# Mutating a helical minibinder against an Oceanospirillaceae glutathione peroxidase

The starting design is an 89-residue, three-helix minibinder that sits with its first two helices against the target, a glutathione peroxidase from Oceanospirillaceae.

Target sequence: MSDKPELPNQLSVNPKSKFYAEEYFEHEIGIRLNGKERNDVEEYCISEGWVKISSPVAKDRFGRPMLVKLKGTVEAYYK

Starting binder: GGEEEEEEEEEEERKEAKYALYKLRRMDKHFDEFVRENSRSVIRAQLRNLQSWFKEYEKKKSPAFREVRRLLRRLIRKYKRALEEMERQ

A model of the two together, with the target as the first chain:
């Protein structure tokens, strides 16, 4: 049995998301967007080429926090 | 009856706490990089977010959120100290 399952095409850190799976978080995951490592990614999709990040300043029209989608080449790896 | 609803509520609280802890632990781990790479206004915005989250979690009596509140207090202290140091420069 493998200690590190192959990282999926799409993954979320939110346990309420259908793209969450606990087994992937037994090891630290790194994400690069356009070759630059990011530590604020909450969800990624490799095939569609995006990440969703936590932004300190991004609010919806009601003033509530929202995730920001950034497009680009996504790489996911175990650290 | 009531035990099943209590178990479901406890599970939802554990999921909420897990998500919050994940985010707060990463914010804590990468704090120095964040302060180095962002403007004072962005750092202040994050402090306001943390303070707002703390007010919400103060209302949550469940033991599941004890560590969430502890990390929020820790991060709020770190952000306040960093902003004070920046204002002296």
């Amino acid at each position: 049995m493998s200690d590190k399952p192959e990282l999926p095409n799409q993954l979320s850190v939110n346990p309420k998301s259908k793209f969450y799976a606990e087994e992937y978080f037994e090891h630290e995951i790194g994400i690069r967007l356009n070759g630059k490592e990011r530590n604020d990614v909450e969800e990624y999709c490799i095939s569609e080429g995006w990440v969703k990040i936590s932004s300190p300043v991004a609010k919806d029209r009601f003033g509530r926090p929202m995730l920001v989608k950034l497009k680009g080449t996504v790489e996911a790896y175990y650290k | 009856g009531g035990e099943e609803e209590e178990e479901e509520e406890e599970e939802e609280e554990r999921k909420e706490a897990k998500y919050a802890l994940y985010k707060l632990r990463r914010m804590d781990k990468h704090f120095d990089e964040f302060v180095r790479e962002n403007s004072r206004s962005v750092i202040r915005a994050q402090l306001r977010n943390l303070q707002s989250w703390f007010k919400e979690y103060e209302k949550k009596k469940s033991p599941a959120f004890r560590e969430v509140r502890r990390l929020l207090r820790r991060l709020i202290r770190k952000y306040k100290r960093a902003l004070e140091e920046m204002e002296r420069q």

On helix 1, the binder's K15, K18, Y19 and Y22 cover the target's V13–P15 loop, while R26, K29, H30 and E33 make polar contacts around target E28 and N39. Binder F34 and helix 2 gather around target P56.

All structures and binding effects here are computed estimates that only experiments could confirm. Every mutation is in the binder, and each variant is compared with the parent, the leading design at that point.

## K18P, Y19F and K29A

The predicted outcome of K18P, Y19F and K29A for target engagement is a large loss, with no reliable docking. In the parent, K18 and K29 form salt bridges with target E22 and E28, and Y19 hydrogen-bonds to target E42. The new side chains can do none of this, and proline may also distort helix 1.

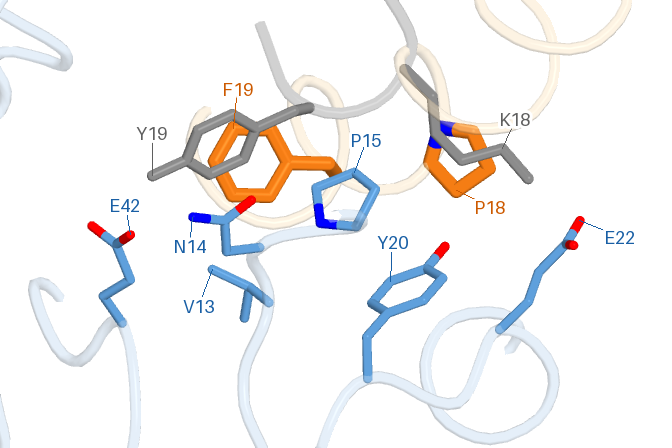
Y19F and K18P near target V13, N14, P15, E22 and E42, with old side chains gray, new ones orange and target residues blue. Throughout, dashed lines are the polar contacts of just the one model drawn; a bond that most other predictions lack is treated as absent in the text.

## K18G, K61S and L71M

Predicted affinity with K18G, K61S and L71M: severely compromised. Glycine gives up K18's contact with target P15 and its salt bridge to E22, and binder K15 slips off P15 too. Positions 61 and 71 lie outside the interface, making K18G the likeliest cause.

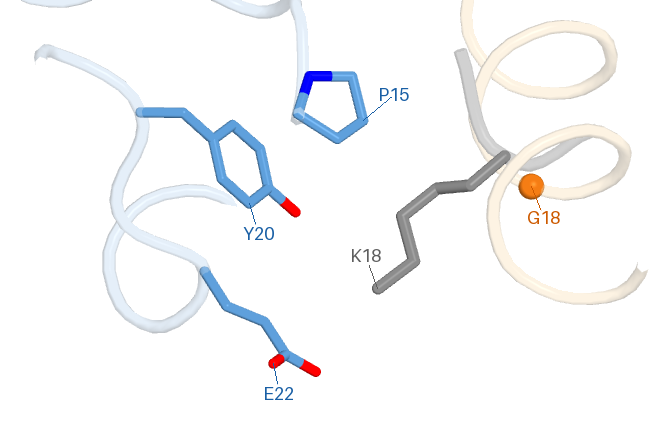
K18G beside target P15, Y20 and E22.

## R26N and Q46I

R26N with Q46I makes the modelled binder much less sticky, leaving its placement uncertain. Asparagine is shorter than R26 and uncharged, so it cannot keep the salt bridge to target E28 and may miss the N39 backbone. Isoleucine also puts a branched side chain where Q46 rests on target P56.

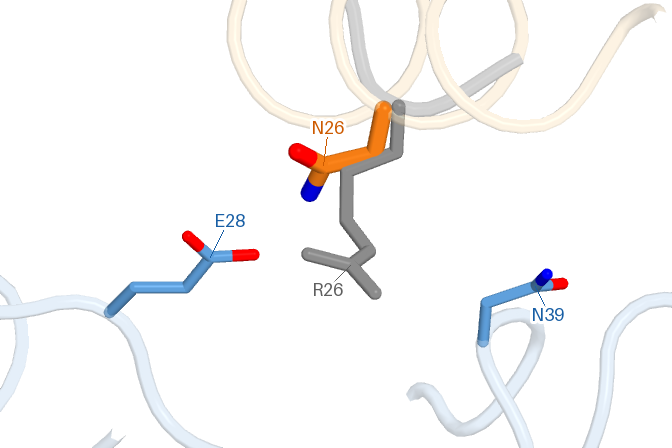
R26N overlaid on the parent's pose, near target E28 and N39.

## K23E and A45V

For K23E and A45V, the computed result is a steep loss, and no convincing complex forms. K23 only grazes target E42, but glutamate there would set like charges together. A45 just reaches target P56 and V57, where valine may be too bulky.

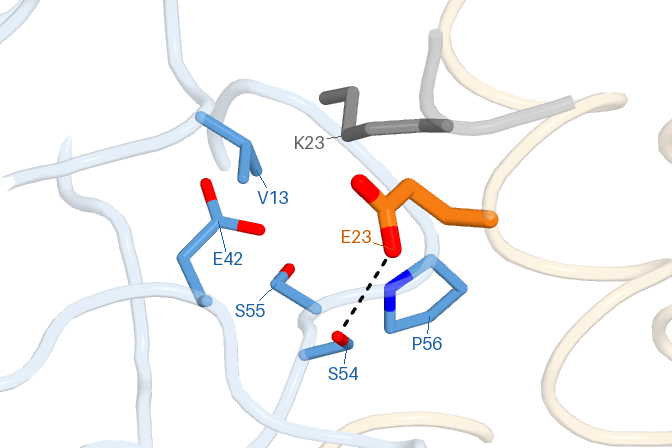
K23E near target V13, E42, S54 and P56.

## V42I and Q46L

Expected affinity with V42I and Q46L: badly compromised, with no dependable binding position. Both original residues lie against target P56. Greasier side chains might seem to suit a proline, but shape may matter more here than hydrophobicity.

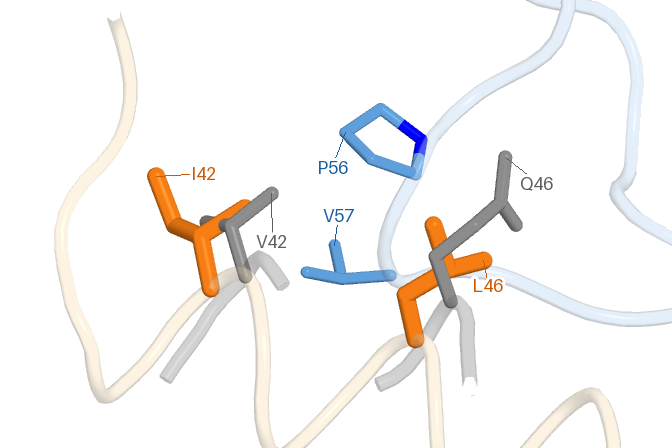
V42I and Q46L beside target P56 and V57.

## K15L and S52M

K15L and S52M render the binder stickier in the prediction. Leucine keeps the contact with target P15 and adds K16, while methionine reaches target P65, which serine did not. Binder R26 loses its hydrogen bond to the target's N39 backbone.

Both mutations plausibly help by covering nonpolar surface at opposite ends of the site, though their shares can't be separated. This variant becomes the parent.

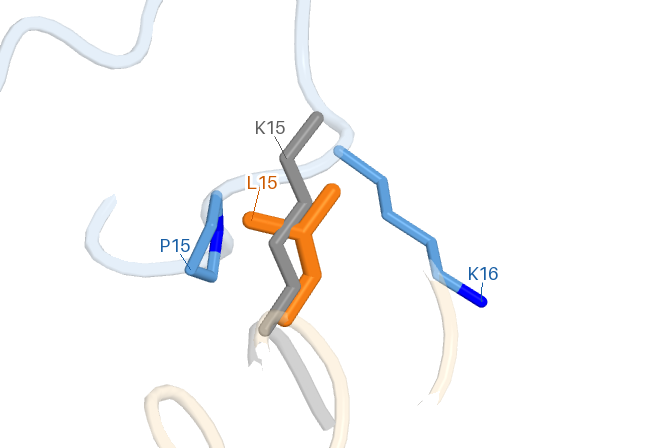
K15L against target P15 and K16.

## L15I and Y19H

The predicted effect of L15I and Y19H on engagement is a loss. Isoleucine touches target P15 but misses K16. Histidine still hydrogen-bonds to target E42 and meets the V13–P15 loop, but no longer lies snugly against E42. Reduced coverage at either position could explain the drop.

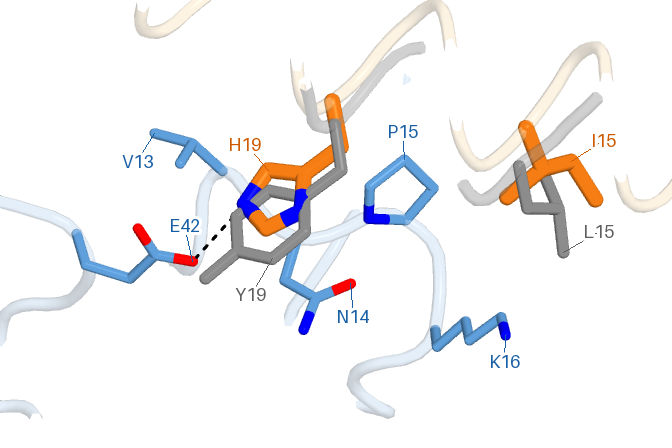
Y19H and L15I with target V13, N14, P15, K16 and E42.

## Y22V, K23Y and A45I

Modelled affinity with Y22V, K23Y and A45I: heavily compromised, without a trustworthy docked structure. The parent's Y22 spans target V13 and F25, probably too far for valine. K23Y removes a positive charge beside target E42, and A45I adds bulk near P56. Any of them could be responsible.

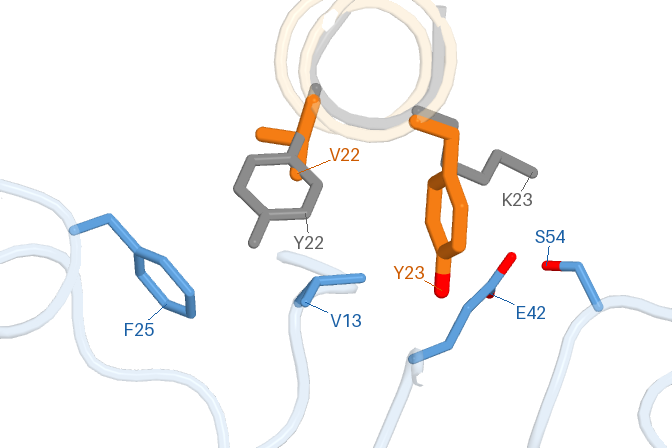
K23Y and Y22V overlaid on the parent's pose, near target V13, F25, E42 and S54.

## Y19K, W53Y and K61S

Y19K, W53Y and K61S leave the binder far less sticky by prediction, and it finds no clear seat. Lysine could in principle pair with target E42, but lacks the ring Y19 spreads over V13, N14 and P15. W53Y shrinks the side chain touching target P65, and position 61 is away from the target.

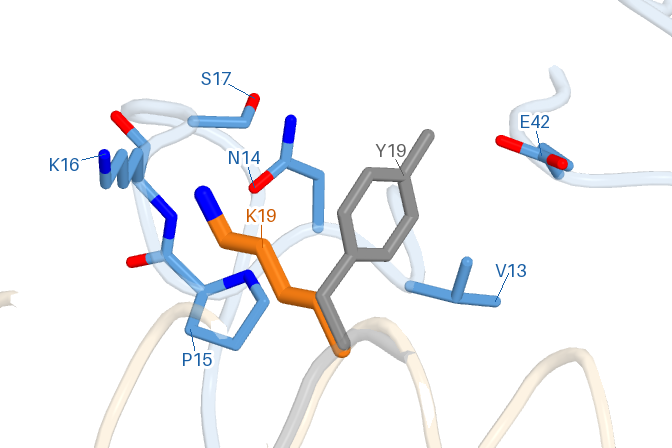
Y19K overlaid on the parent's pose, by target V13–S17 and E42.

## L15I and A45L

The computed outcome of L15I and A45L is a large loss. Isoleucine again misses target K16. L45 does press against target P56 and V57, but binder M52 and W53 both come off P65. The added bulk may prop helix 2 away from the target, so a new contact is not automatically a gain.

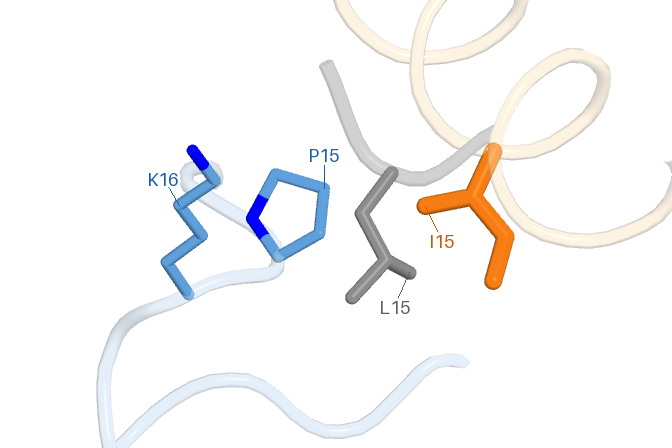
L15I beside target P15 and K16.

## G2P, K29R and W53Y

Predicted affinity with G2P, K29R and W53Y: improved. Arginine keeps the salt bridge to target E28, tyrosine keeps the contact with target P65, and position 2 stays clear of the interface.

The larger change is at binder R26, which gives up target E28, moves away from the like charge of K79, and settles against N39 and D40, regaining its N39 backbone hydrogen bond. Binder K23 loses some contact with target E42. R26 may be better placed with R29 serving E28, but no single mutation can take the credit. All three carry forward in the new parent.

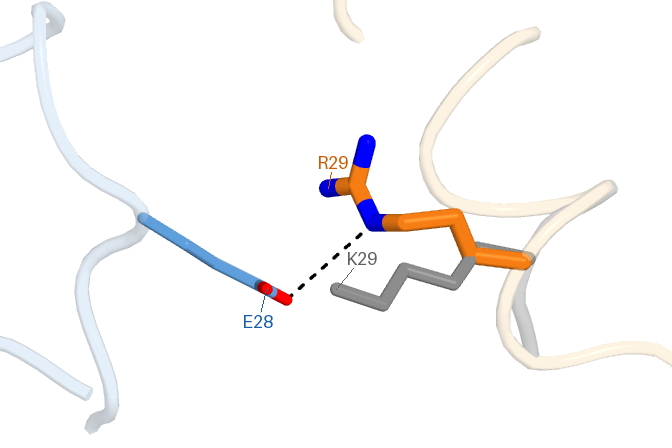
K29R next to target E28.

## E3G and Y19K

With E3G and Y19K, the modelled binder is much less sticky and cannot be placed with confidence. E3 does not engage the target, so suspicion falls on losing Y19's ring and its hydrogen bond to target E42.

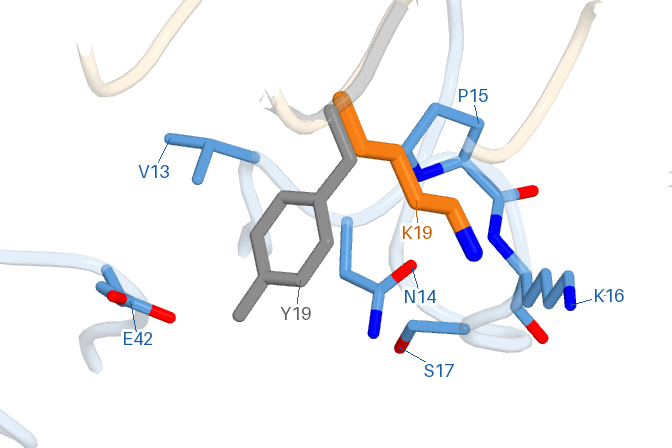
Y19K overlaid on the parent's pose, near target V13–S17 and E42.

## Y19K and Y79H

For engagement, Y19K with Y79H is predicted to be a major loss. K19 touches target N14 and P15 but leaves V13 and makes no salt bridge with E42. The binder shifts, with L15 losing target K16 and K18 coming off P15. Position 79 makes no contact, although an effect on the fold is possible.

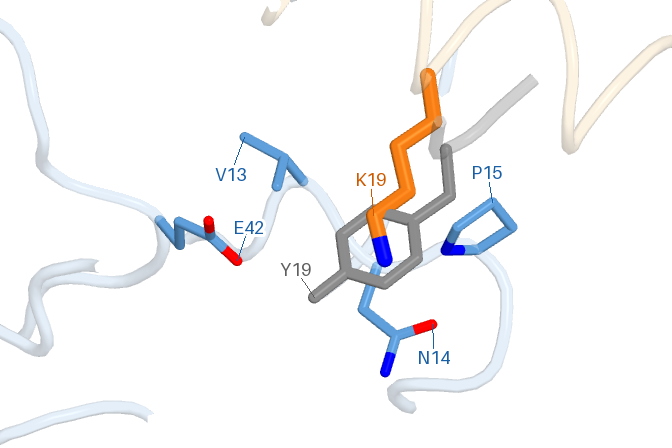
Y19K with target V13, N14, P15 and E42.

## K18G, I43V and L83I

Expected affinity with K18G, I43V and L83I: compromised. Glycine again abandons target P15 and E22, while binder L15 loses P15 and K16, and Y53 loses P65. Positions 43 and 83 don't touch the target. Both K18G variants also loosen position 15, suggesting that K18 steadies this stretch of helix.

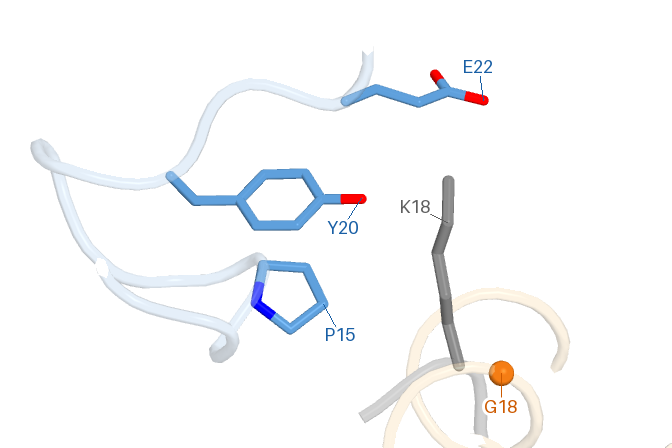
K18G near target P15, Y20 and E22.

## E3G and K61S

E3G and K61S leave the binder about as sticky as the parent in the model, and are not kept. Neither position meets the target, and binder Y53 loses target P65 at no evident cost. This suggests the two were bystanders in earlier losses.

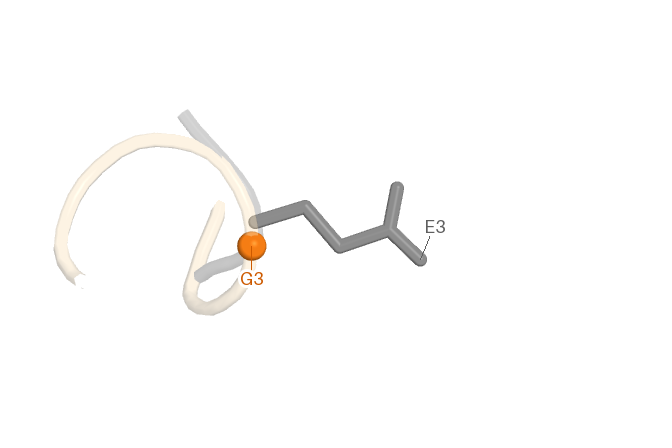
E3G, with no target residue close enough to draw.

## E4S, E7A and Y19K

The predicted result of E4S, E7A and Y19K is a large loss. Positions 4 and 7 are off the interface. K19 again reaches only target N14 and P15, while binder H30 and E33 lose their hydrogen bonds to target N39, and Y53 leaves P65. A poor fit at 19 may unsettle the whole site.

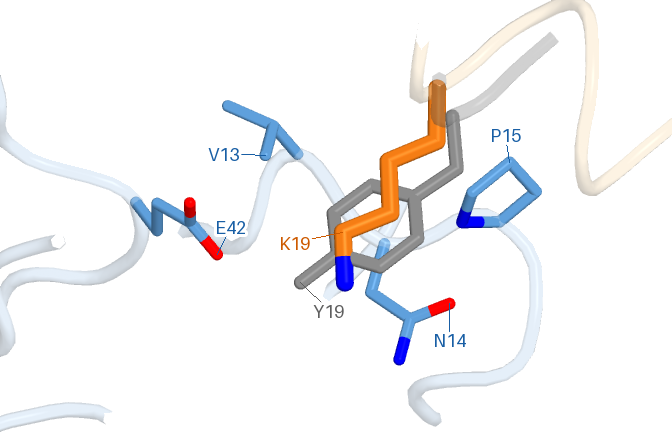
Y19K beside target V13, N14, P15 and E42.

## E3G, Y19K and E33Q

Computed affinity with E3G, Y19K and E33Q: severely compromised, with no credible binding arrangement. Glutamine could still hydrogen-bond to target N39 as E33 does. Y19K is the simplest explanation, since every variant carrying it fares much worse.

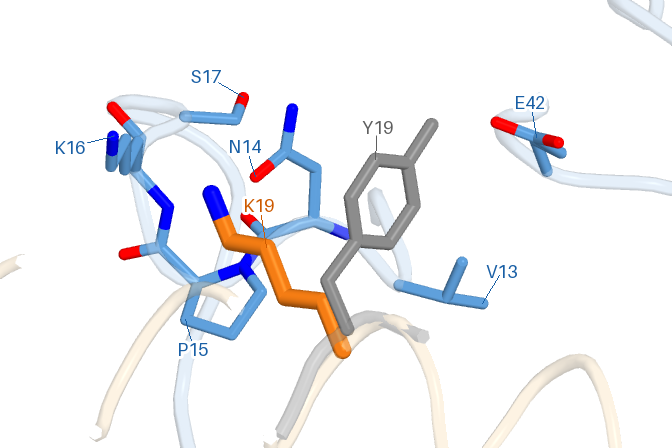
Y19K overlaid on the parent's pose, alongside target V13–S17 and E42.

## The resulting design

The best design carries G2P, K15L, K29R, S52M and W53Y. It is predicted to bind far better than the start, with a confidently modelled interface.

Final binder: GPEEEEEEEEEEERLEAKYALYKLRRMDRHFDEFVRENSRSVIRAQLRNLQMYFKEYEKKKSPAFREVRRLLRRLIRKYKRALEEMERQ

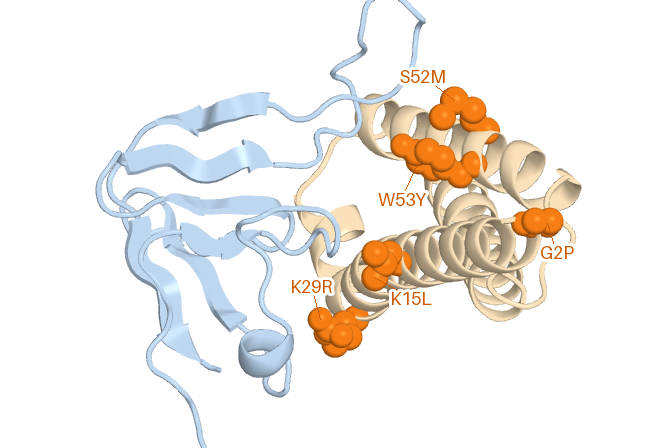
The whole final complex, with the target pale blue, the binder pale orange and side chains that differ from the start as orange spheres.

## What this target wants

At the target's V13–K16 loop, the predictions favor broad nonpolar coverage from binder L15, Y19 and Y22. Tyrosine at 19 has the strongest support, probably because it combines a large ring with a hydrogen bond to target E42.

They also favor positive charges facing the target's glutamates: binder K18 for E22, K23 for E42 and R29 for E28, all salt bridges in the final model. Target N39 takes hydrogen bonds from binder R26, H30 and E33.

Around target P56, the favored set remains binder F34, V42, Q46 and a small A45, with N49 hydrogen-bonding to the target's P56 backbone and K59. Binder M52 and Y53 cover target P65, though the Y53 contact appears dispensable.

The predictions argue against lysine at 19, glycine or proline at 18, isoleucine at 15, an acid at 23, shorter side chains at 22 or 26, extra bulk at 45, and isoleucine or leucine at 46. Since these mutations all come in combinations, the warnings are firmest where losses recur, at positions 18, 19 and 45.